The target is an ImmA/IrrE family metallo-endopeptidase from Clostridium: MYIENYVKKSINKLIKKYDTDDMIDIVYNNKNLCIYFCKLTKNLNGYYKYLSPKQQLLVVNENLSKQGKQCALFHEYGHCLLKHKGKTFSNSISGAYTKEEYEADMVSAYMFIVHNSIDNERINEIVLPPRVMYLVCKFLK

The starting binder is a nanobody, numbered sequentially along its chain: DVQLQASGGGSVQAGGSLRLSCVASQNLSENSPSGWYRQVPGSQRERVALIGAKRIEYAGSVEGRFTISRDNAKNSIYLQMNNLKPEDSAVYYCRALHEDWYWGQGTQVTVSS

Predicted starting complex, target first:
Amino acid sequence: MYIENYVKKSINKLIKKYDTDDMIDIVYNNKNLCIYFCKLTKNLNGYYKYLSPKQQLLVVNENLSKQGKQCALFHEYGHCLLKHKGKTFSNSISGAYTKEEYEADMVSAYMFIVHNSIDNERINEIVLPPRVMYLVCKFLK
Amino acid sequence: DVQLQASGGGSVQAGGSLRLSCVASQNLSENSPSGWYRQVPGSQRERVALIGAKRIEYAGSVEGRFTISRDNAKNSIYLQMNNLKPEDSAVYYCRALHEDWYWGQGTQVTVSS
Repeated sequence: MYIENYVKKSINKLIKKYDTDDMIDIVYNNKNLCIYFCKLTKNLNGYYKYLSPKQQLLVVNENLSKQGKQCALFHEYGHCLLKHKGKTFSNSISGAYTKEEYEADMVSAYMFIVHNSIDNERINEIVLPPRVMYLVCKFLK
Repeated sequence: DVQLQASGGGSVQAGGSLRLSCVASQNLSENSPSGWYRQVPGSQRERVALIGAKRIEYAGSVEGRFTISRDNAKNSIYLQMNNLKPEDSAVYYCRALHEDWYWGQGTQVTVSS
């Protein structure tokens, strides 16, 4: 409950700051992010790496579907937003479902809902990773 | 919770005008974005217009023809739709941010050739 409300509040502040509900635009407005779409292994949707406050790396697997790329972009941006400075590439490869990964999935779910104008009547039109899909449903309740 | 009531839809001939209204059950802050969206059955919901504190955004397909406005005294958001085309036929929904996002009920707009 607390982290869910914190994620909503954090994203809504950005929406108000930039006067937009375009979540991709918000991600690209962060001048400290270097964003790339690259071929990654099939088990890795993306990764985030903090190099310095002004140099942060966000990589998305280019082979994902359109919705999958958005979900991955928002997930990795979640690490930036929530200041997850650890070695997220190593965590992504290991597949461990840490607290930081859960929180990044929450950011991804909420940004996806806002960006794509999702409501309960349209939930069957999206195909996302099961963990993120669960959180989308949770936000809509 | 905020409730949004959309109205003003109807049937018009191409080239005609309609004004959509969306009334909120509570005061909406001028600093919170509000907008209009539309949806044709079988398609994804499309952003039409967004009004925030500092800027207004329009979909390219409606720019120059549609105008979004806000009347805070009436807790209302409007969409003036001029020079309507058959392609503008859809269910129109308003949406507002007030601590959380809220949707209005749809209002049907039908534009005949």

Every structure here, and every gain, loss or tie, is a computational estimate rather than a measurement.

## Positions 31, 54 and 98

How do N31D, K54R and H98D rate as changes to the binder? Beneficial, by prediction, and this variant becomes the baseline. In CDR2, Arg54 keeps lysine's backbone hydrogen bonds, adds one to the target's Lys16 and forms a salt bridge with its Asp19. Asp31 (CDR1) and Asp98 (CDR3) make little contact, so arginine plausibly contributes most, though it is not tested alone.

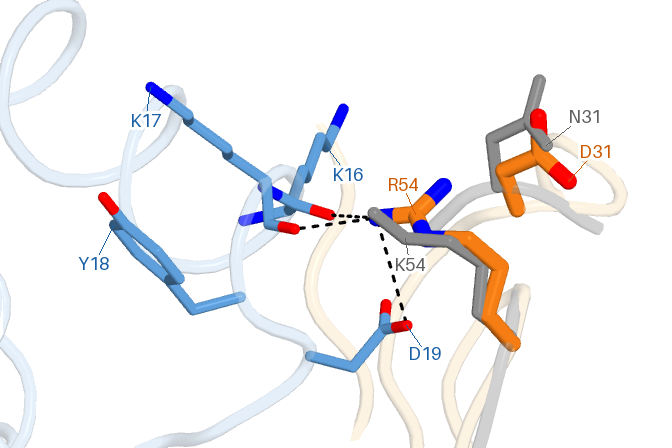
K54R and N31D near target Lys16 to Asp19, with old side chains gray, new ones orange and target residues blue. Dashes in these pictures mark polar contacts in a single prediction; only those that persist from model to model count as bonds in the text.

## Position 52

Should G52R count as a gain of binding? No, predicted binding drops sharply, and no reliable pose emerges. Gly52 in CDR2 grazes the target's Asp19. Arginine complements that charge, but there may be no room for it.

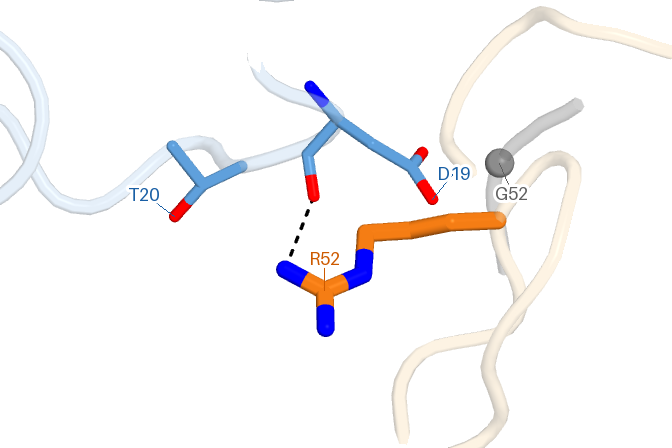
G52R beside target Asp19 and Thr20.

## Positions 33 and 99

What happens to predicted affinity with P33L and E99D? It rises, and both edits join the baseline. In CDR1, Pro33 lies against the target's Ile15 and Lys16, whereas Leu33 rests on Asp19 and Thr20. Asp99 in CDR3 gives up a backbone hydrogen bond to target Asn12, but binder Asp31 and Asp98 now engage target Lys16. The gain may come from these loops settling differently.

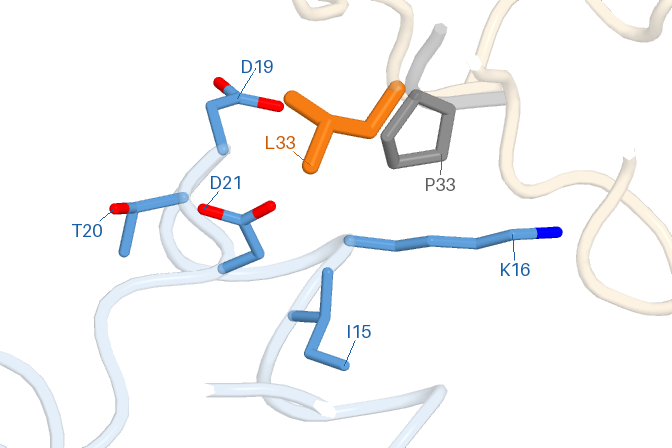
P33L among target Ile15, Lys16, Asp19 and Thr20.

## Positions 33, 55 and 97

Is binding lost with L33Y, R55M and L97A? Yes, it is predicted to decline steeply, with no dependable pose. Methionine cannot replace Arg55's salt bridge from CDR2 to target Asp25, and alanine offers less surface than Leu97 in CDR3 lays against target Asn12, Ile15 and Lys16. Tyr33's share cannot be separated here.

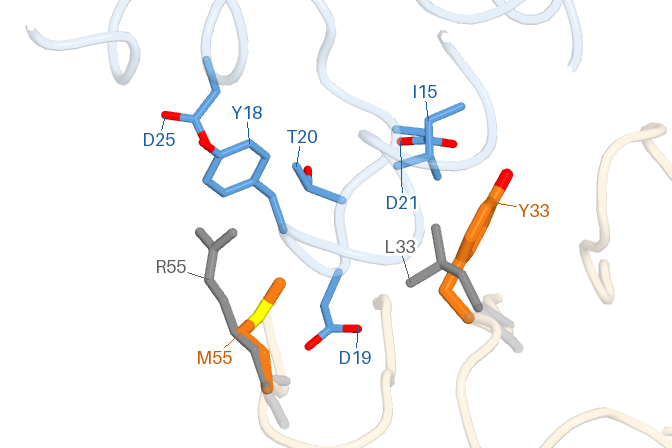
L33Y and R55M overlaid on the baseline pose, near target Asp19, Thr20 and Asp25.

## Position 100

How does D100E rate? Neutral for binding, most likely, so the prediction leaves the baseline standing. Asp100 in CDR3 forms a salt bridge with target Lys8, while the longer glutamate finds no lasting partner. That bridge appears dispensable.

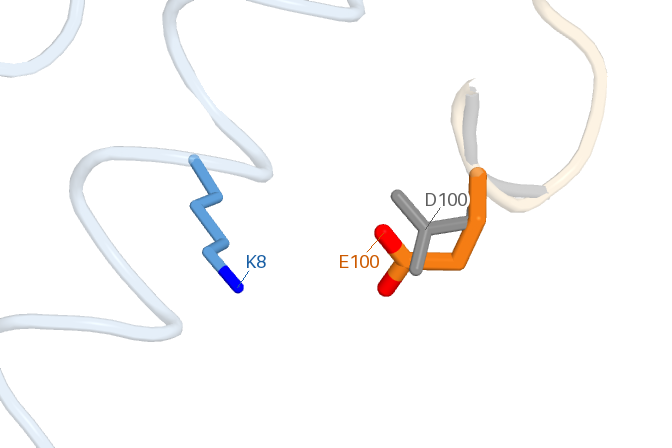
D100E near target Lys8.

## Positions 33, 55 and 97 again

Do L33N, R55N and L97M make a gain-of-binding variant? No, a large loss is predicted. Met97 keeps leucine's contacts, but polar Asn33 leaves the target's Asp19 and Thr20 for Ile15. Asn55 still touches target Asp19, without arginine's hydrogen bonds or its bridge to Asp25. Positions 33 and 55 are the likelier causes.

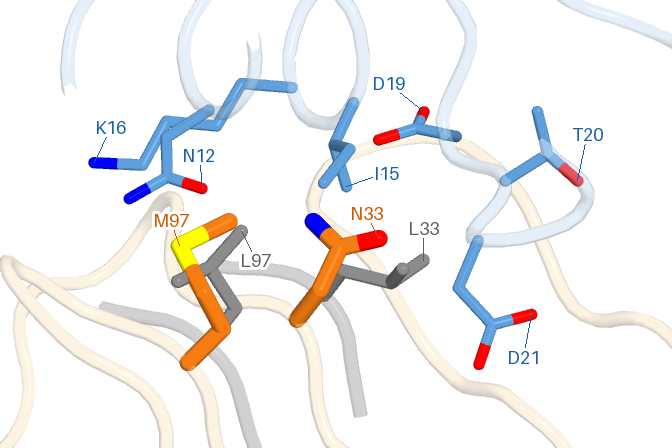
L97M and L33N near target Asn12, Ile15, Lys16 and Thr20.

## Positions 29 and 95

Where does predicted affinity go with S29V and R95M? It falls. Ser29 in CDR1 only brushes target Lys16, and Arg95 in CDR3 only brushes target Asp21, Val114 and Ser117. Neither replacement holds a contact. Binder Asp31 also loses its salt bridge to Lys16, so the cost may be indirect.

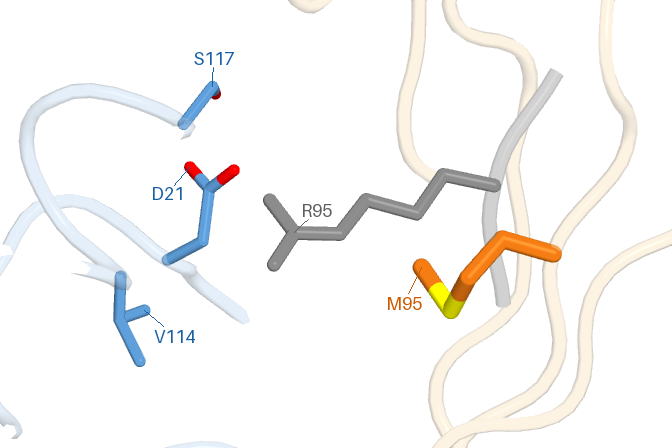
R95M near target Asp21, Val114 and Ser117.

## Positions 33, 95 and 99

Do L33Y, R95N and D99N cost any binding? No, it is preserved in the prediction, and the baseline stays. Tyr33 covers leucine's partners, extends to target Ile15 and hydrogen-bonds to Asp21, while both asparagines give up faint contacts. Tyrosine can evidently fit here, which suggests its earlier companions, R55M and L97A, did the damage.

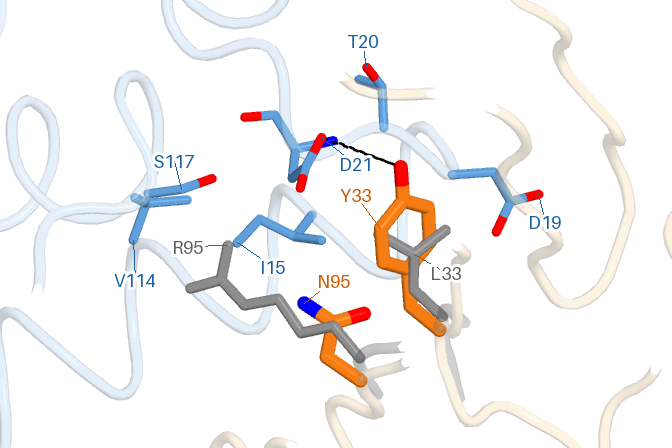
L33Y and R95N near target Ile15, Asp21 and Val114.

## Positions 54, 55 and 98

What is the verdict on R54D, R55G and D98N? Very harmful to predicted binding, with no credible pose. The edits remove the binder's salt bridges to target Asp19, Asp25 and Lys16. Asp54 would also bring negative charge to an acidic loop, which probably repels it.

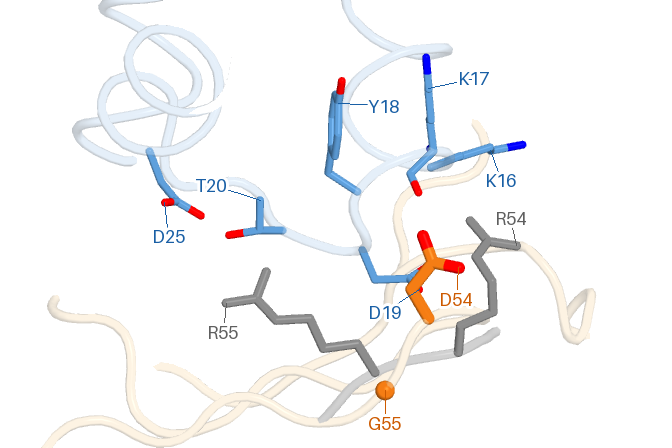
R54D and R55G overlaid on the baseline pose, near target Asp19 and Asp25.

## Positions 29, 52 and 100

Is binding gained with S29G, G52L and D100Y? No, the model predicts a heavy loss and finds no convincing pose. Ser29's touch on target Lys16 is faint, and Asp100's bridge to Lys8 already looks expendable. Crowding by Leu52 near target Asp19 would echo G52R, though the bulky Tyr100 could also interfere.

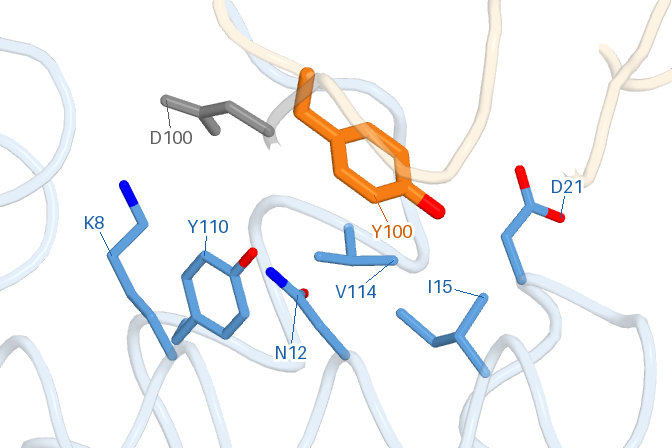
D100Y overlaid on the baseline pose, near target Lys8, Asn12 and Tyr110.

## Positions 33, 50 and 95

How does predicted affinity respond to L33W, L50I and R95L? It falls. Trp33 spreads over the target's Ile15 and Asp19 to Asp21, but Ile50 in CDR2 loses leucine's packing on Thr20 and Asp21, and Leu95 makes no stable contact. Binder Arg47 loses contacts with Asp21 too. A larger side chain may simply displace useful neighbours.

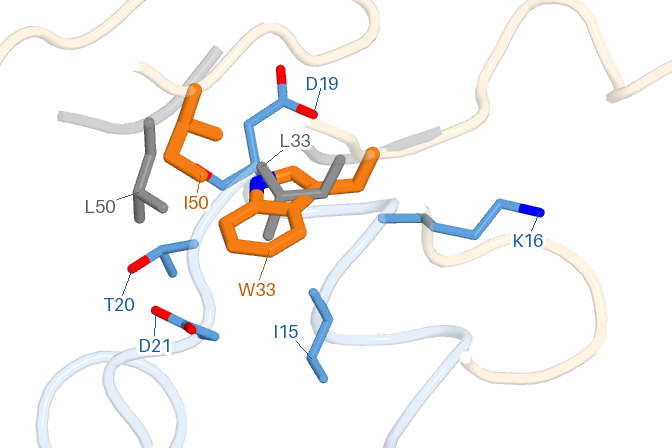
L33W and L50I near target Ile15 and Asp19 to Asp21.

## Positions 55, 97 and 100

Does binding suffer with R55I, L97P and D100S? Yes, severely by prediction, and no trustworthy pose is found. Arg55's bridge to target Asp25 and Asp100's to Lys8 are removed, and proline may distort CDR3 where Leu97 meets target Ile15. Every variant replacing Arg55 fares very badly, but none changes it alone.

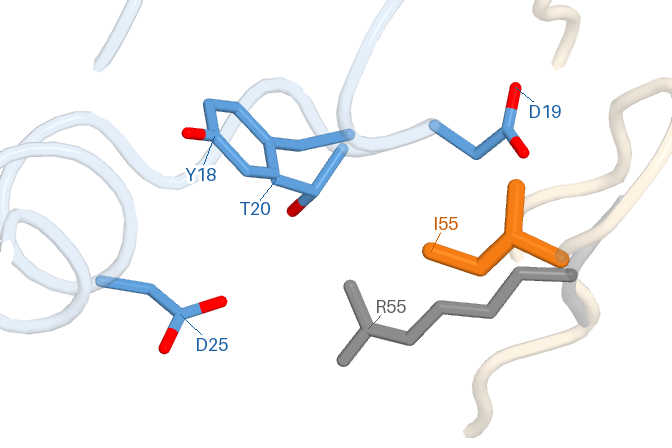
R55I overlaid on the baseline pose, near target Tyr18, Asp19 and Asp25.

## Position 101

How should we rate W101I? Strongly beneficial to predicted binding, and it enters the baseline. Trp101 in CDR3 lies on the target's Ile15 and hydrogen-bonds to Tyr110, whereas Ile101 nestles against Tyr110 and Val114. Binder Leu33 now reaches target Asp21, and binder Tyr37 reaches Ser117. A compact hydrophobic side chain seems to let the surfaces fit better, even at the price of a hydrogen bond.

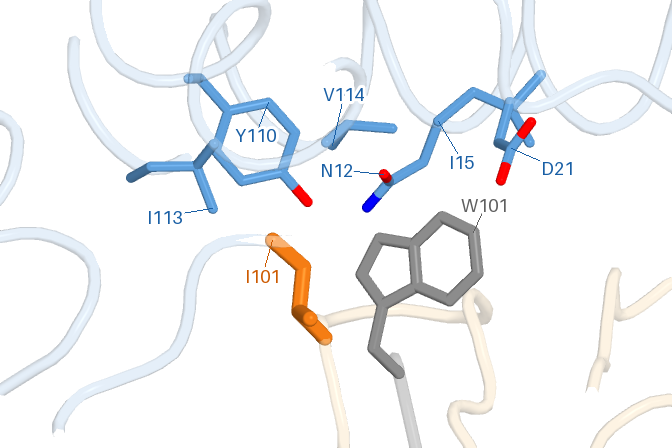
W101I among target Ile15, Tyr110 and Val114.

## Position 33

Does L33E qualify as a gain of binding? No, it loses a great deal in the prediction. Leu33 now sits against the target's Ile15, Asp19, Thr20 and Asp21. Glutamate keeps only Ile15 and Thr20 and puts its negative charge near Asp21, so repulsion is a likely cause.

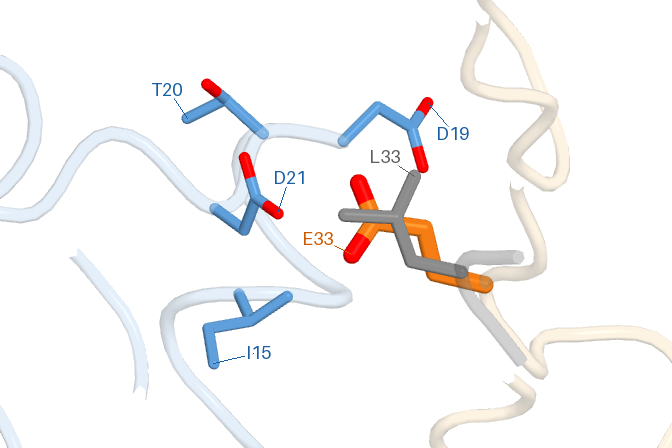
L33E beside target Ile15 and Asp19 to Asp21.

## Position 31

What does D31W do to predicted affinity? It lowers it. Asp31 lies against target Lys16 and pairs with its charge, while tryptophan makes no lasting contact. Bulk seems a poor substitute for that salt bridge.

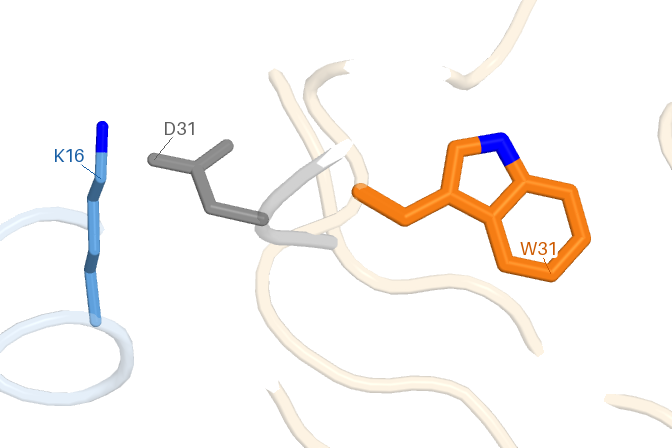
D31W near target Lys16.

## Positions 29, 33 and 95

Is binding lost with S29E, L33I and R95K? Yes, it is expected to decline. Glu29 drops serine's hydrogen bond to target Lys16, and Ile33 no longer reaches target Thr20 or Asp21. Lys95 keeps the salt bridge that Arg95 now makes with Asp21, but not its hydrogen bond to the target's Val114 backbone. Several small losses may be adding up.

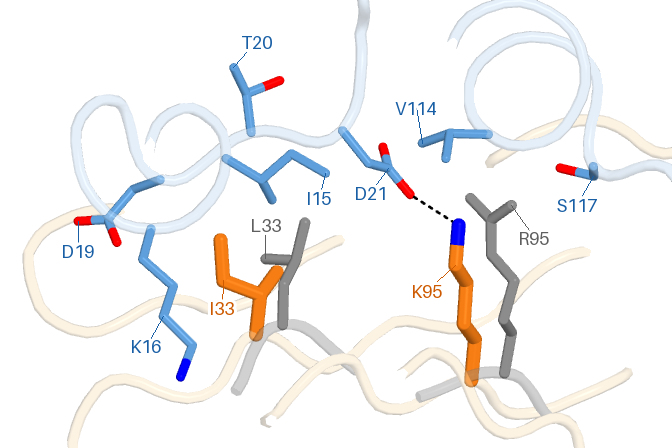
L33I and R95K near target Thr20, Asp21 and Val114.

## Position 98

How does D98G rate? Neutral by prediction, so Asp98 stays. Glycine loses the salt bridge to target Lys16 but keeps the backbone hydrogen bond to Asn12. With binder Asp31 also serving Lys16, the second acid may be redundant.

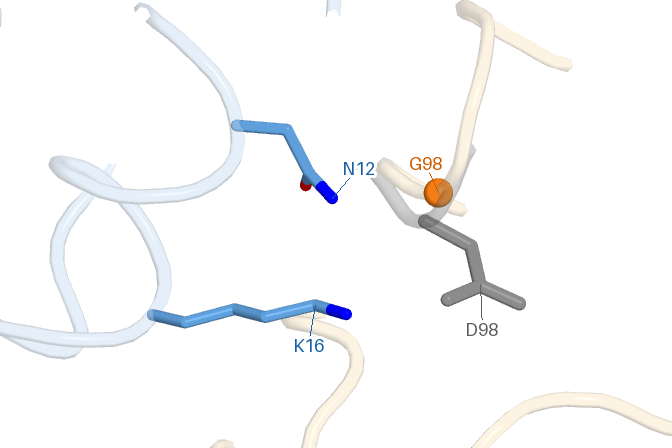
D98G near target Asn12 and Lys16.

## What the target wants

The best design overall carries N31D, P33L, K54R, H98D, E99D and W101I, and is predicted to bind far better than the start: DVQLQASGGGSVQAGGSLRLSCVASQNLSEDSLSGWYRQVPGSQRERVALIGARRIEYAGSVEGRFTISRDNAKNSIYLQMNNLKPEDSAVYYCRALDDDIYWGQGTQVTVSS

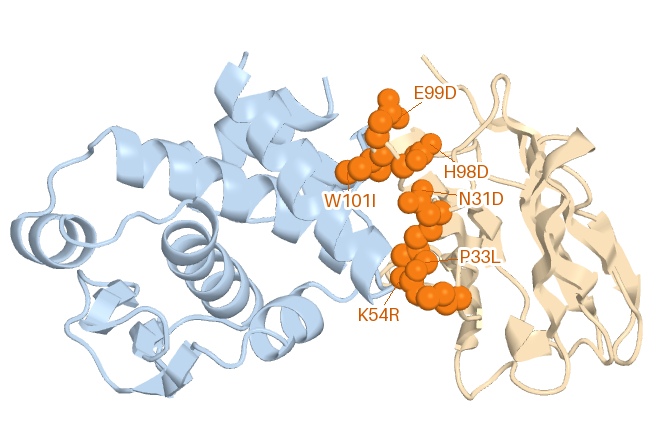
The final complex, with the target pale blue, the binder pale orange and side chains that differ from the start as orange spheres.

The predictions favor positive charge around the target's acidic loop: binder Arg54 at Asp19, and Arg47 and Arg95 at Asp21, though position 95 can tolerate asparagine in one combination. Arg55 looks worth keeping, although its final contact, packing on Asp19, does not explain why. The binder's framework contributes too, with Tyr37 at target Asp21, Arg45 at Asp119 and Trp103 along Ser117 to Asp119.

They also favor compact hydrophobic side chains, above all binder Ile101 against target Tyr110 and Val114, along with Leu33, Leu50 and Leu97 around target Ile15 and Asp21. The target's Lys16 is best met by an acid at binder position 31, while the salt bridges from positions 98 and 100 appear optional.

They disfavor large side chains in place of binder Gly52, tryptophan at 31 or 101, and negative charge facing the acidic loop, most clearly at position 33.